User: The target is large ribosomal subunit protein uL29 from Myxococcota: MKPEDIRGNTVEELAVLEGDLRRRLWKARFDNHTNQLDDTSTIQKLRRDLARVKTILTERRVEAANKE

The starting antibody Fv, numbered sequentially along each chain, is: VH: QVQLVQSGAEVKKPGSSVKVSCKASGGKVFHRKIGWVRQAPGQGLEWVGSVYRIIESINYARKFQGRVTITADKSSNIAYMELTSLRFEDTAVYYCARDHAGDSGKSDFSGNEAMGVWGQGTTVTVSS VL: QSALTQPPSASGSPGQSVTISCTGTYNDVGYLSGRSWYQQHAGKVPKLMIFEDSKRLSGVPDRFSGSKSGNTASLTVSGLQAEDEADYYCSSLDHFTDVWVFGGGTKLTVL

Backbone model:
Amino acid sequence: MKPEDIRGNTVEELAVLEGDLRRRLWKARFDNHTNQLDDTSTIQKLRRDLARVKTILTERRVEAANKE
Amino acid sequence: QVQLVQSGAEVKKPGSSVKVSCKASGGKVFHRKIGWVRQAPGQGLEWVGSVYRIIESINYARKFQGRVTITADKSSNIAYMELTSLRFEDTAVYYCARDHAGDSGKSDFSGNEAMGVWGQGTTVTVSS
Amino acid sequence: QSALTQPPSASGSPGQSVTISCTGTYNDVGYLSGRSWYQQHAGKVPKLMIFEDSKRLSGVPDRFSGSKSGNTASLTVSGLQAEDEADYYCSSLDHFTDVWVFGGGTKLTVL
Repeated sequence: MKPEDIRGNTVEELAVLEGDLRRRLWKARFDNHTNQLDDTSTIQKLRRDLARVKTILTERRVEAANKE
Repeated sequence: QVQLVQSGAEVKKPGSSVKVSCKASGGKVFHRKIGWVRQAPGQGLEWVGSVYRIIESINYARKFQGRVTITADKSSNIAYMELTSLRFEDTAVYYCARDHAGDSGKSDFSGNEAMGVWGQGTTVTVSS
Repeated sequence: QSALTQPPSASGSPGQSVTISCTGTYNDVGYLSGRSWYQQHAGKVPKLMIFEDSKRLSGVPDRFSGSKSGNTASLTVSGLQAEDEADYYCSSLDHFTDVWVFGGGTKLTVL
């Protein structure tokens, strides 16, 4: 997931996206633990994507706070 | 406001394929989950599949696995559903729908769990 | 795959209340999302009314209310009006399988 694509989302969309990535990361970890995950690189990809979304979401919240 | 406009009605023979388009305006197809739902004459709503392109997540209902391909094109802002090996029972109205998150500064929100915006429907008729 | 069961029909007189049920199956384990409800008038596209069990979409009259107890969600239409005559569908998303499910629909008749 590219940062420019993430930045195209609104704050509300980013919050939903974060929640979706967090649920998918949990599911991937569960599947890996039970030997049901076919592609183990999935966890690393989800971790990177989640971190990028959280960083951009934090930037937006700081930006909003500074306006008031 | 987000609007979804679908391609026109199609009449197809058994064994052929159909590709239905769903163009978004007022919002981005790439950033949201786009679902496809069909309704056969006199029947209920049936989920076909969905694409959440930004996450690279594509999911199909089990009964359509192997016959359906759902895509979303970032540059044209169009989602597609292609159904192959058409049968008489595939005769239905096919809807695209988008989740309702992120339509405004004040979201109704919880995200991508419900289909808040629907296309007008595309009638696909499979007949000899 | 999970299933959602609705009664095929419901009816009421103007001004009365009608409740439509939506019961999940054994395979509802792991749902994180609540039930959503769609209204479809004859020949029209479906319209989202309720999401997350009980939240009304903006513009939906407050006489439409949703609730959930265990595996059963309910849509209640109070102060029934002629324009409420439509088909009503419940739906849910299984967050672990990423599969959507629709109930079979309920035809609501206003007598």

Expert: All structures and binding effects here are computed by a structure prediction model rather than measured.

User: Is heavy I54L/G105F with light F96Y predicted to improve or worsen binding?

Expert: Worsen it. In the parent sequence, heavy I54 in CDR-H2 packs against target M1, D5 and L17, heavy G105 in CDR-H3 grazes target E12, and light F96 in CDR-L3 rests on target W26 and K27. The variant cannot be placed reliably, so no single mutation can be blamed.

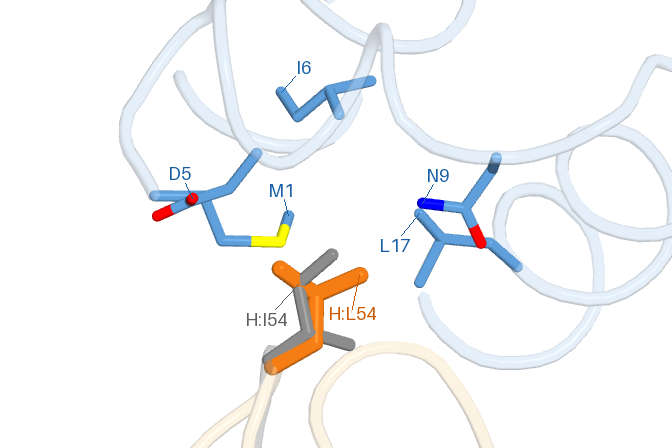
Heavy I54L near target M1, D5 and L17, with the old side chain gray, the new one orange and the target blue. Each close-up shows one of several predicted models, with close polar atoms joined by dashes; the text follows the consensus of the predictions, so the two can differ.

User: Choose one predicted label for heavy H31Q/E56T/S57A: beneficial, detrimental or neutral.

Expert: Detrimental. H31 in CDR-H1 hydrogen-bonds to the target's D5 backbone. In CDR-H2, E56 brushes target K45 and S57 hydrogen-bonds to target R24. Alanine lacks that hydroxyl, which may contribute, but the variant's pose is uncertain.

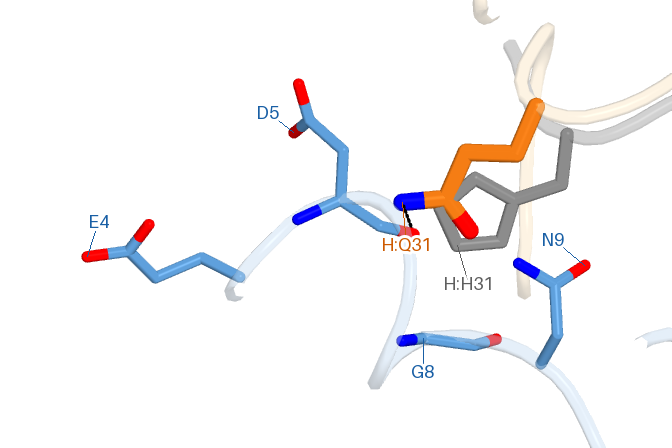
Heavy H31Q near target D5, G8 and N9.

User: How would you describe the expected impact of heavy I54P with light D98G?

Expert: Strongly negative, with no dependable pose. Glycine removes light D98's salt bridge to target R24, while proline may distort the loop that meets target M1 and L17. Either could be responsible.

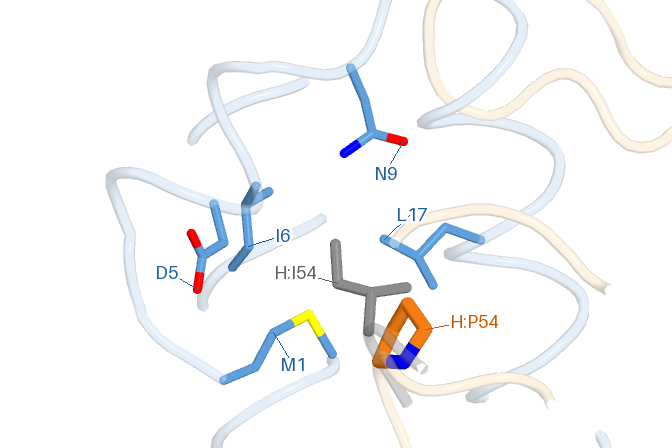
Heavy I54P overlaid on the parent's pose, near target M1, D5 and L17.

User: Would heavy I55D be worth keeping?

Expert: No, predicted binding declines sharply. I55 in CDR-H2 packs against target L21 and R24. Aspartate might seem a match for arginine, but no convincing complex forms, suggesting that this spot needs nonpolar bulk.

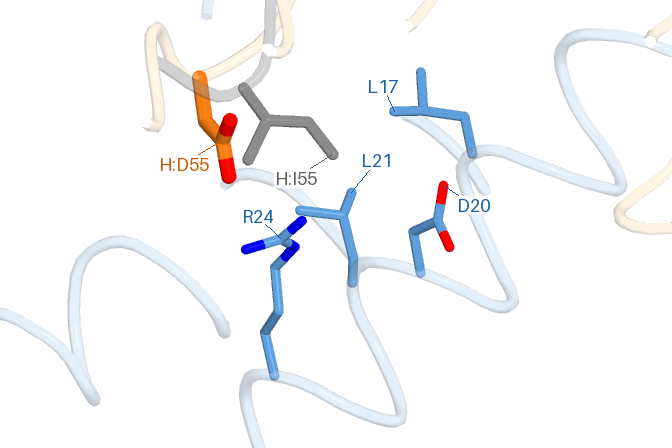
Heavy I55D overlaid on the parent's pose, near target L21 and R24.

User: Does heavy I55V/S57Q/G111H improve or worsen predicted binding?

Expert: Worsens it. Valine shortens the side chain against target L21, glutamine replaces the serine bonded to target R24, and histidine adds bulk where CDR-H3 skims target V16. The pose is too uncertain to separate these effects.

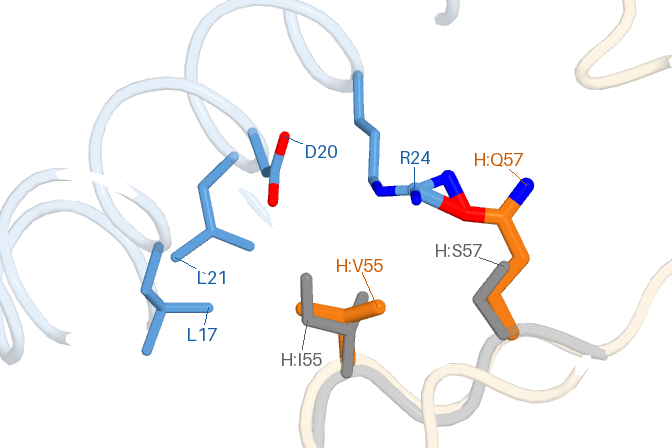
Heavy I55V/S57Q near target D20, L21 and R24.

User: Which label fits heavy S57K/G102A/S110N?

Expert: Detrimental, by prediction. Lysine puts a positive charge where serine bonds to target R24, possibly causing repulsion. In CDR-H3, G102 only grazes target T10 and E13, and S110 target V16. Without a trustworthy pose, the cause stays open.

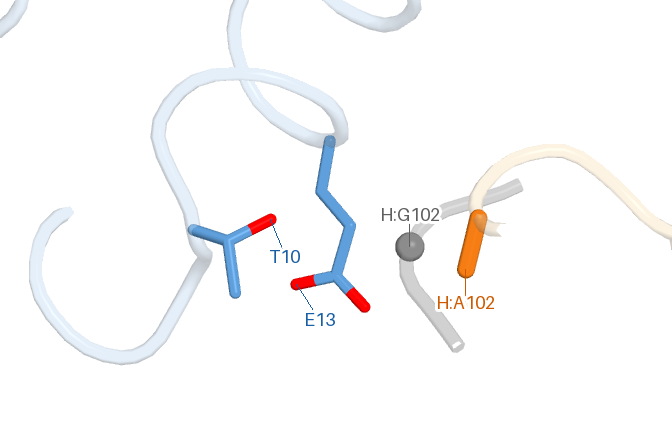
Heavy G102A near target T10 and E13.

User: What impact is expected from heavy F30I/R32N with light D98E?

Expert: Positive, and this becomes the parent sequence. The longer light E98 keeps the salt bridge to target R24. In CDR-H1, heavy positions 30 and 32 go from packing against target D5 and E13 to just brushing them, and light F96 loses target W26. These contacts do not explain the gain.

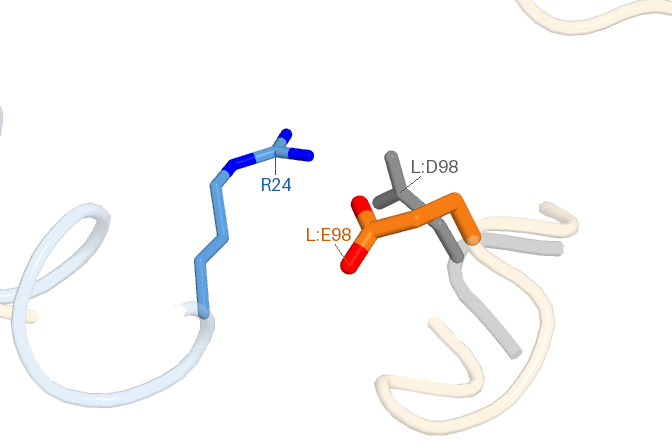
Light D98E beside target R24.

User: Would heavy Y52R/N112S be worth adopting?

Expert: No, modelled binding falls steeply. Y52 in CDR-H2 packs against target L17 and D20, while N112 in CDR-H3 packs against target V16 and hydrogen-bonds to target D20. Losing the ring and shortening the hydrogen-bonding side chain could both hurt, though no clear pose emerges.

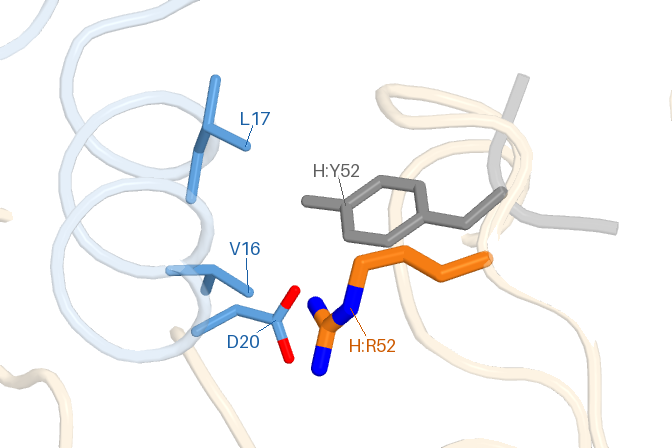
Heavy Y52R near target V16, L17 and D20.

User: Is heavy I55N/N112V with light F96Y predicted to help or hurt?

Expert: Hurt, badly, leaving the pose unresolved. Heavy I55, now against target M1 and R24, turns polar, and valine cannot make heavy N112's hydrogen bond to target D20. The ring on target K27 also gains a hydroxyl. The result fits a nonpolar preference at heavy 55 without isolating it.

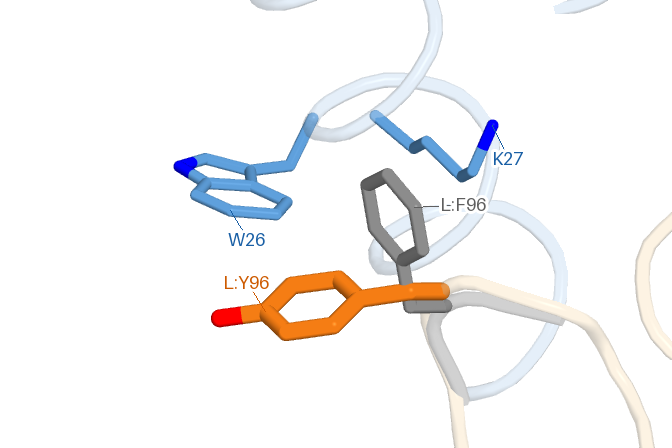
Light F96Y overlaid on the parent's pose, near target W26 and K27.

User: Is heavy Y52T beneficial, detrimental or neutral?

Expert: Very detrimental in the prediction, with no settled pose. Threonine keeps a hydroxyl but is probably too short to cover target L17 and D20 as the tyrosine ring does.

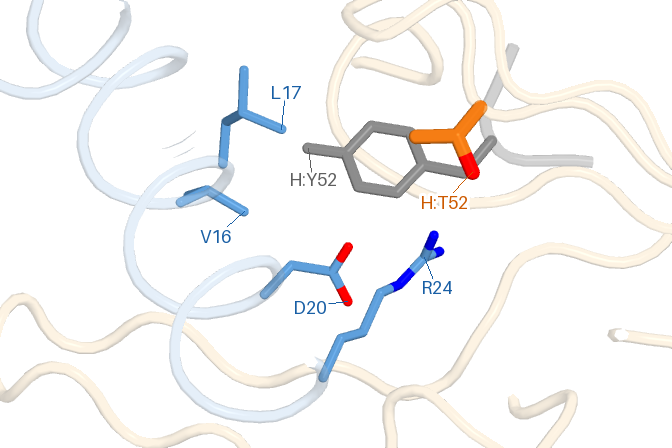
Heavy Y52T near target L17, D20 and R24.

User: How would you describe the predicted impact of heavy Y52V?

Expert: Strongly negative, again without a reliable pose. Small side chains fare poorly here whether polar or nonpolar, suggesting that tyrosine's reach and flat ring matter against target L17 and D20.

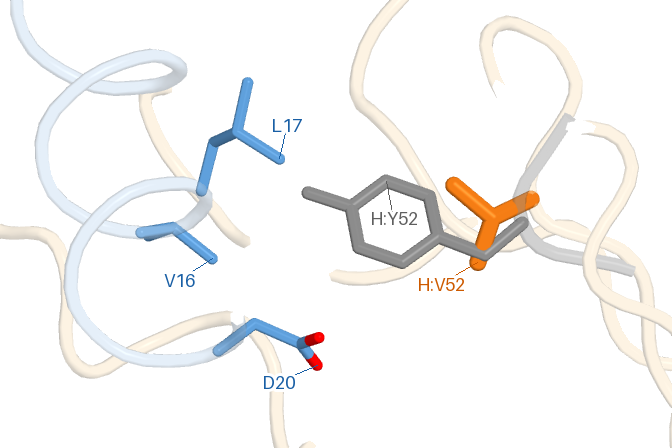
Heavy Y52V overlaid on the parent's pose, near target V16, L17 and D20.

User: Would heavy H31N be worth keeping?

Expert: Yes, predicted binding improves, and it joins the parent sequence. Histidine at this stage only packs against target G8 and N9. Asparagine hydrogen-bonds to the target's G8 backbone, N9 and E13, and packs against the last two. Its compact amide, both donor and acceptor, seems to suit this polar patch.

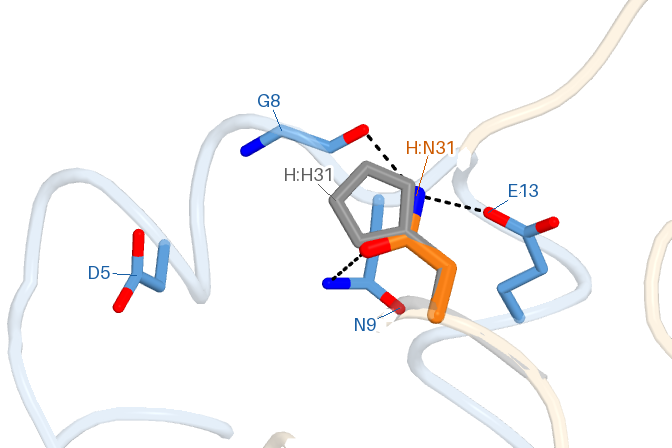
Heavy H31N near target G8, N9 and E13.

User: Does heavy G105F alone improve or worsen predicted binding?

Expert: Neither; it looks neutral and is not kept. Glycine grazes target E12, and phenylalanine merely grazes target V11, so the ring finds little to pack against. Heavy E113 loses its salt bridge to target R23 with little net effect.

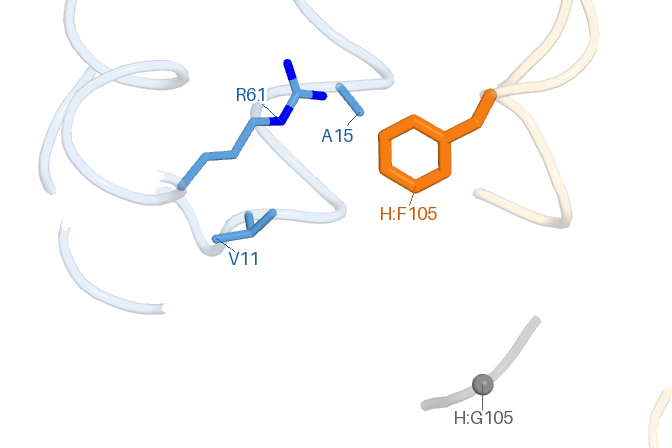
Heavy G105F near target V11, A15 and R61, with the parent overlaid on the new pose.

User: Choose a predicted label for heavy I54V/A101L/S104L.

Expert: Strongly detrimental. V54 keeps target D5 and L17 but loses M1. In CDR-H3, L101 adds target E13 to alanine's contact with V16, and L104 newly reaches V16. Heavy N32 gains a hydrogen bond to target E13, and light E98 replaces heavy E113 in bridging to target R23. Losing M1 may matter, but the contacts hardly explain so large a drop.

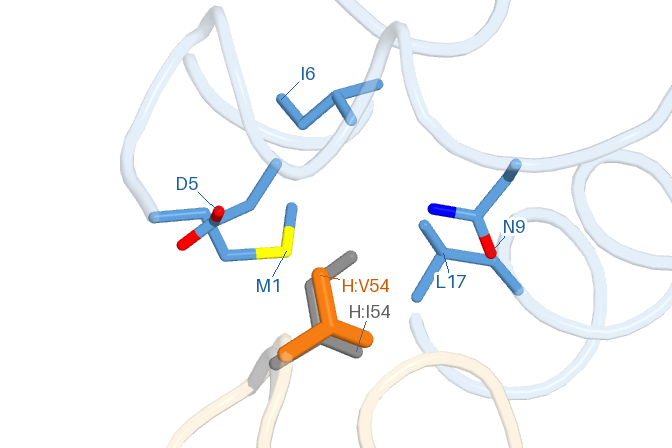
Heavy I54V near target M1, D5 and L17.

User: What is the expected impact of heavy A101T/D103V?

Expert: Positive, and both enter the parent sequence. T101 extends alanine's packing from target V16 to E12 and E13, and heavy G102 gains a backbone hydrogen bond to target E12. Position 103 makes no lasting contact either way, though removing its charge may help near this acidic patch. Neither mutation can take sole credit.

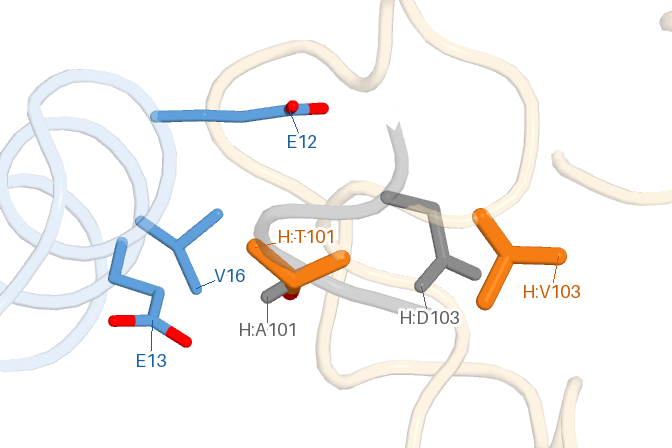
Heavy A101T/D103V near target E12, E13 and V16.

User: Would heavy E56D be worth keeping?

Expert: Not especially; predicted binding barely changes, so E56 stays. Neither acid holds a contact with the target, and the charge is unchanged.

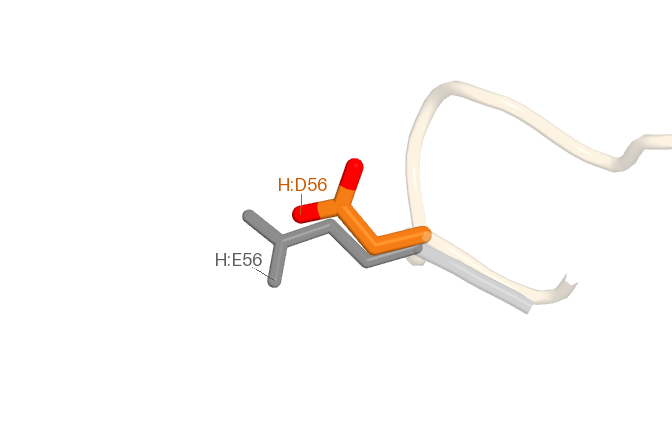
Heavy E56D, with no target residue close enough to draw.

User: Is heavy G105F/G111I predicted to improve or worsen binding?

Expert: Worsen it greatly. Position 105 has no stable contact before or after, while 111 goes from brushing target V16 to brushing G19 and D20. The pose shifts, pulling heavy I30 off target D5 and heavy T101 off target E13. Since G105F is neutral in an earlier parent, G111I is the likelier cause, perhaps because the loop needs glycine's smallness or flexibility.

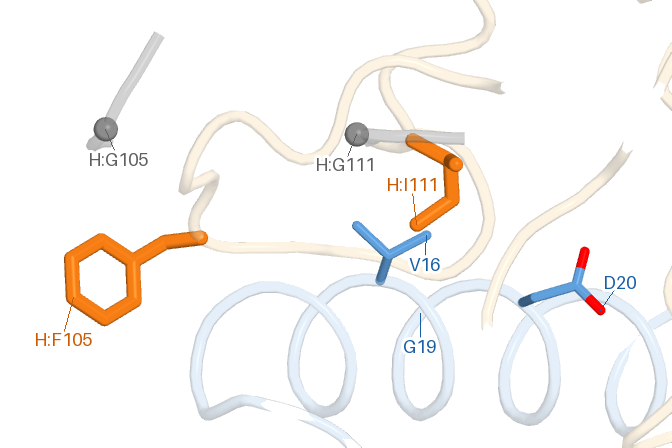
Heavy G105F/G111I near target V16, G19 and D20, with the parent overlaid on the new pose.

User: Which design is best overall, and what does this target want?

Expert: The best carries heavy F30I/H31N/R32N/A101T/D103V and light D98E. It is predicted to bind far better than the start, with a confidently modelled interface: VH: QVQLVQSGAEVKKPGSSVKVSCKASGGKVINNKIGWVRQAPGQGLEWVGSVYRIIESINYARKFQGRVTITADKSSNIAYMELTSLRFEDTAVYYCARDHTGVSGKSDFSGNEAMGVWGQGTTVTVSS VL: QSALTQPPSASGSPGQSVTISCTGTYNDVGYLSGRSWYQQHAGKVPKLMIFEDSKRLSGVPDRFSGSKSGNTASLTVSGLQAEDEADYYCSSLDHFTEVWVFGGGTKLTVL

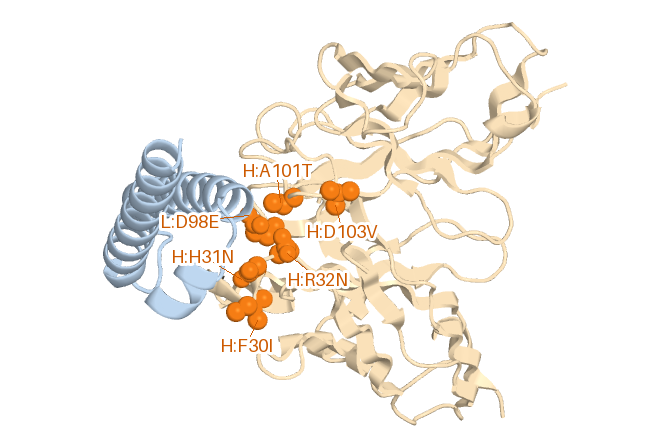
The final complex, with the target pale blue, the binder pale orange and the changed side chains as orange spheres.

The predictions favor a large aromatic at heavy 52 against target L17 and D20, and isoleucines at heavy 54 and 55 covering target M1, L17 and R24. They favor asparagine at heavy 31 for target G8, N9 and E13, and threonine at heavy 101, alongside V103, for target E12, E13 and V16.

Around these, the favored design keeps hydrogen bonds from heavy N112 to target D20 and heavy S57 to target R24, with light F96 on target K27. Complementary charges complete the interface: light E98 meets target R23 and R24, and heavy framework K74 meets target E4 and D5. None of these is tested alone.

The clearest things to avoid are a small side chain at heavy 52 and an acid at heavy 55. On evidence from combined mutations only, the predictions also disfavor replacing heavy I54, S57 or N112, or adding bulk at heavy G111.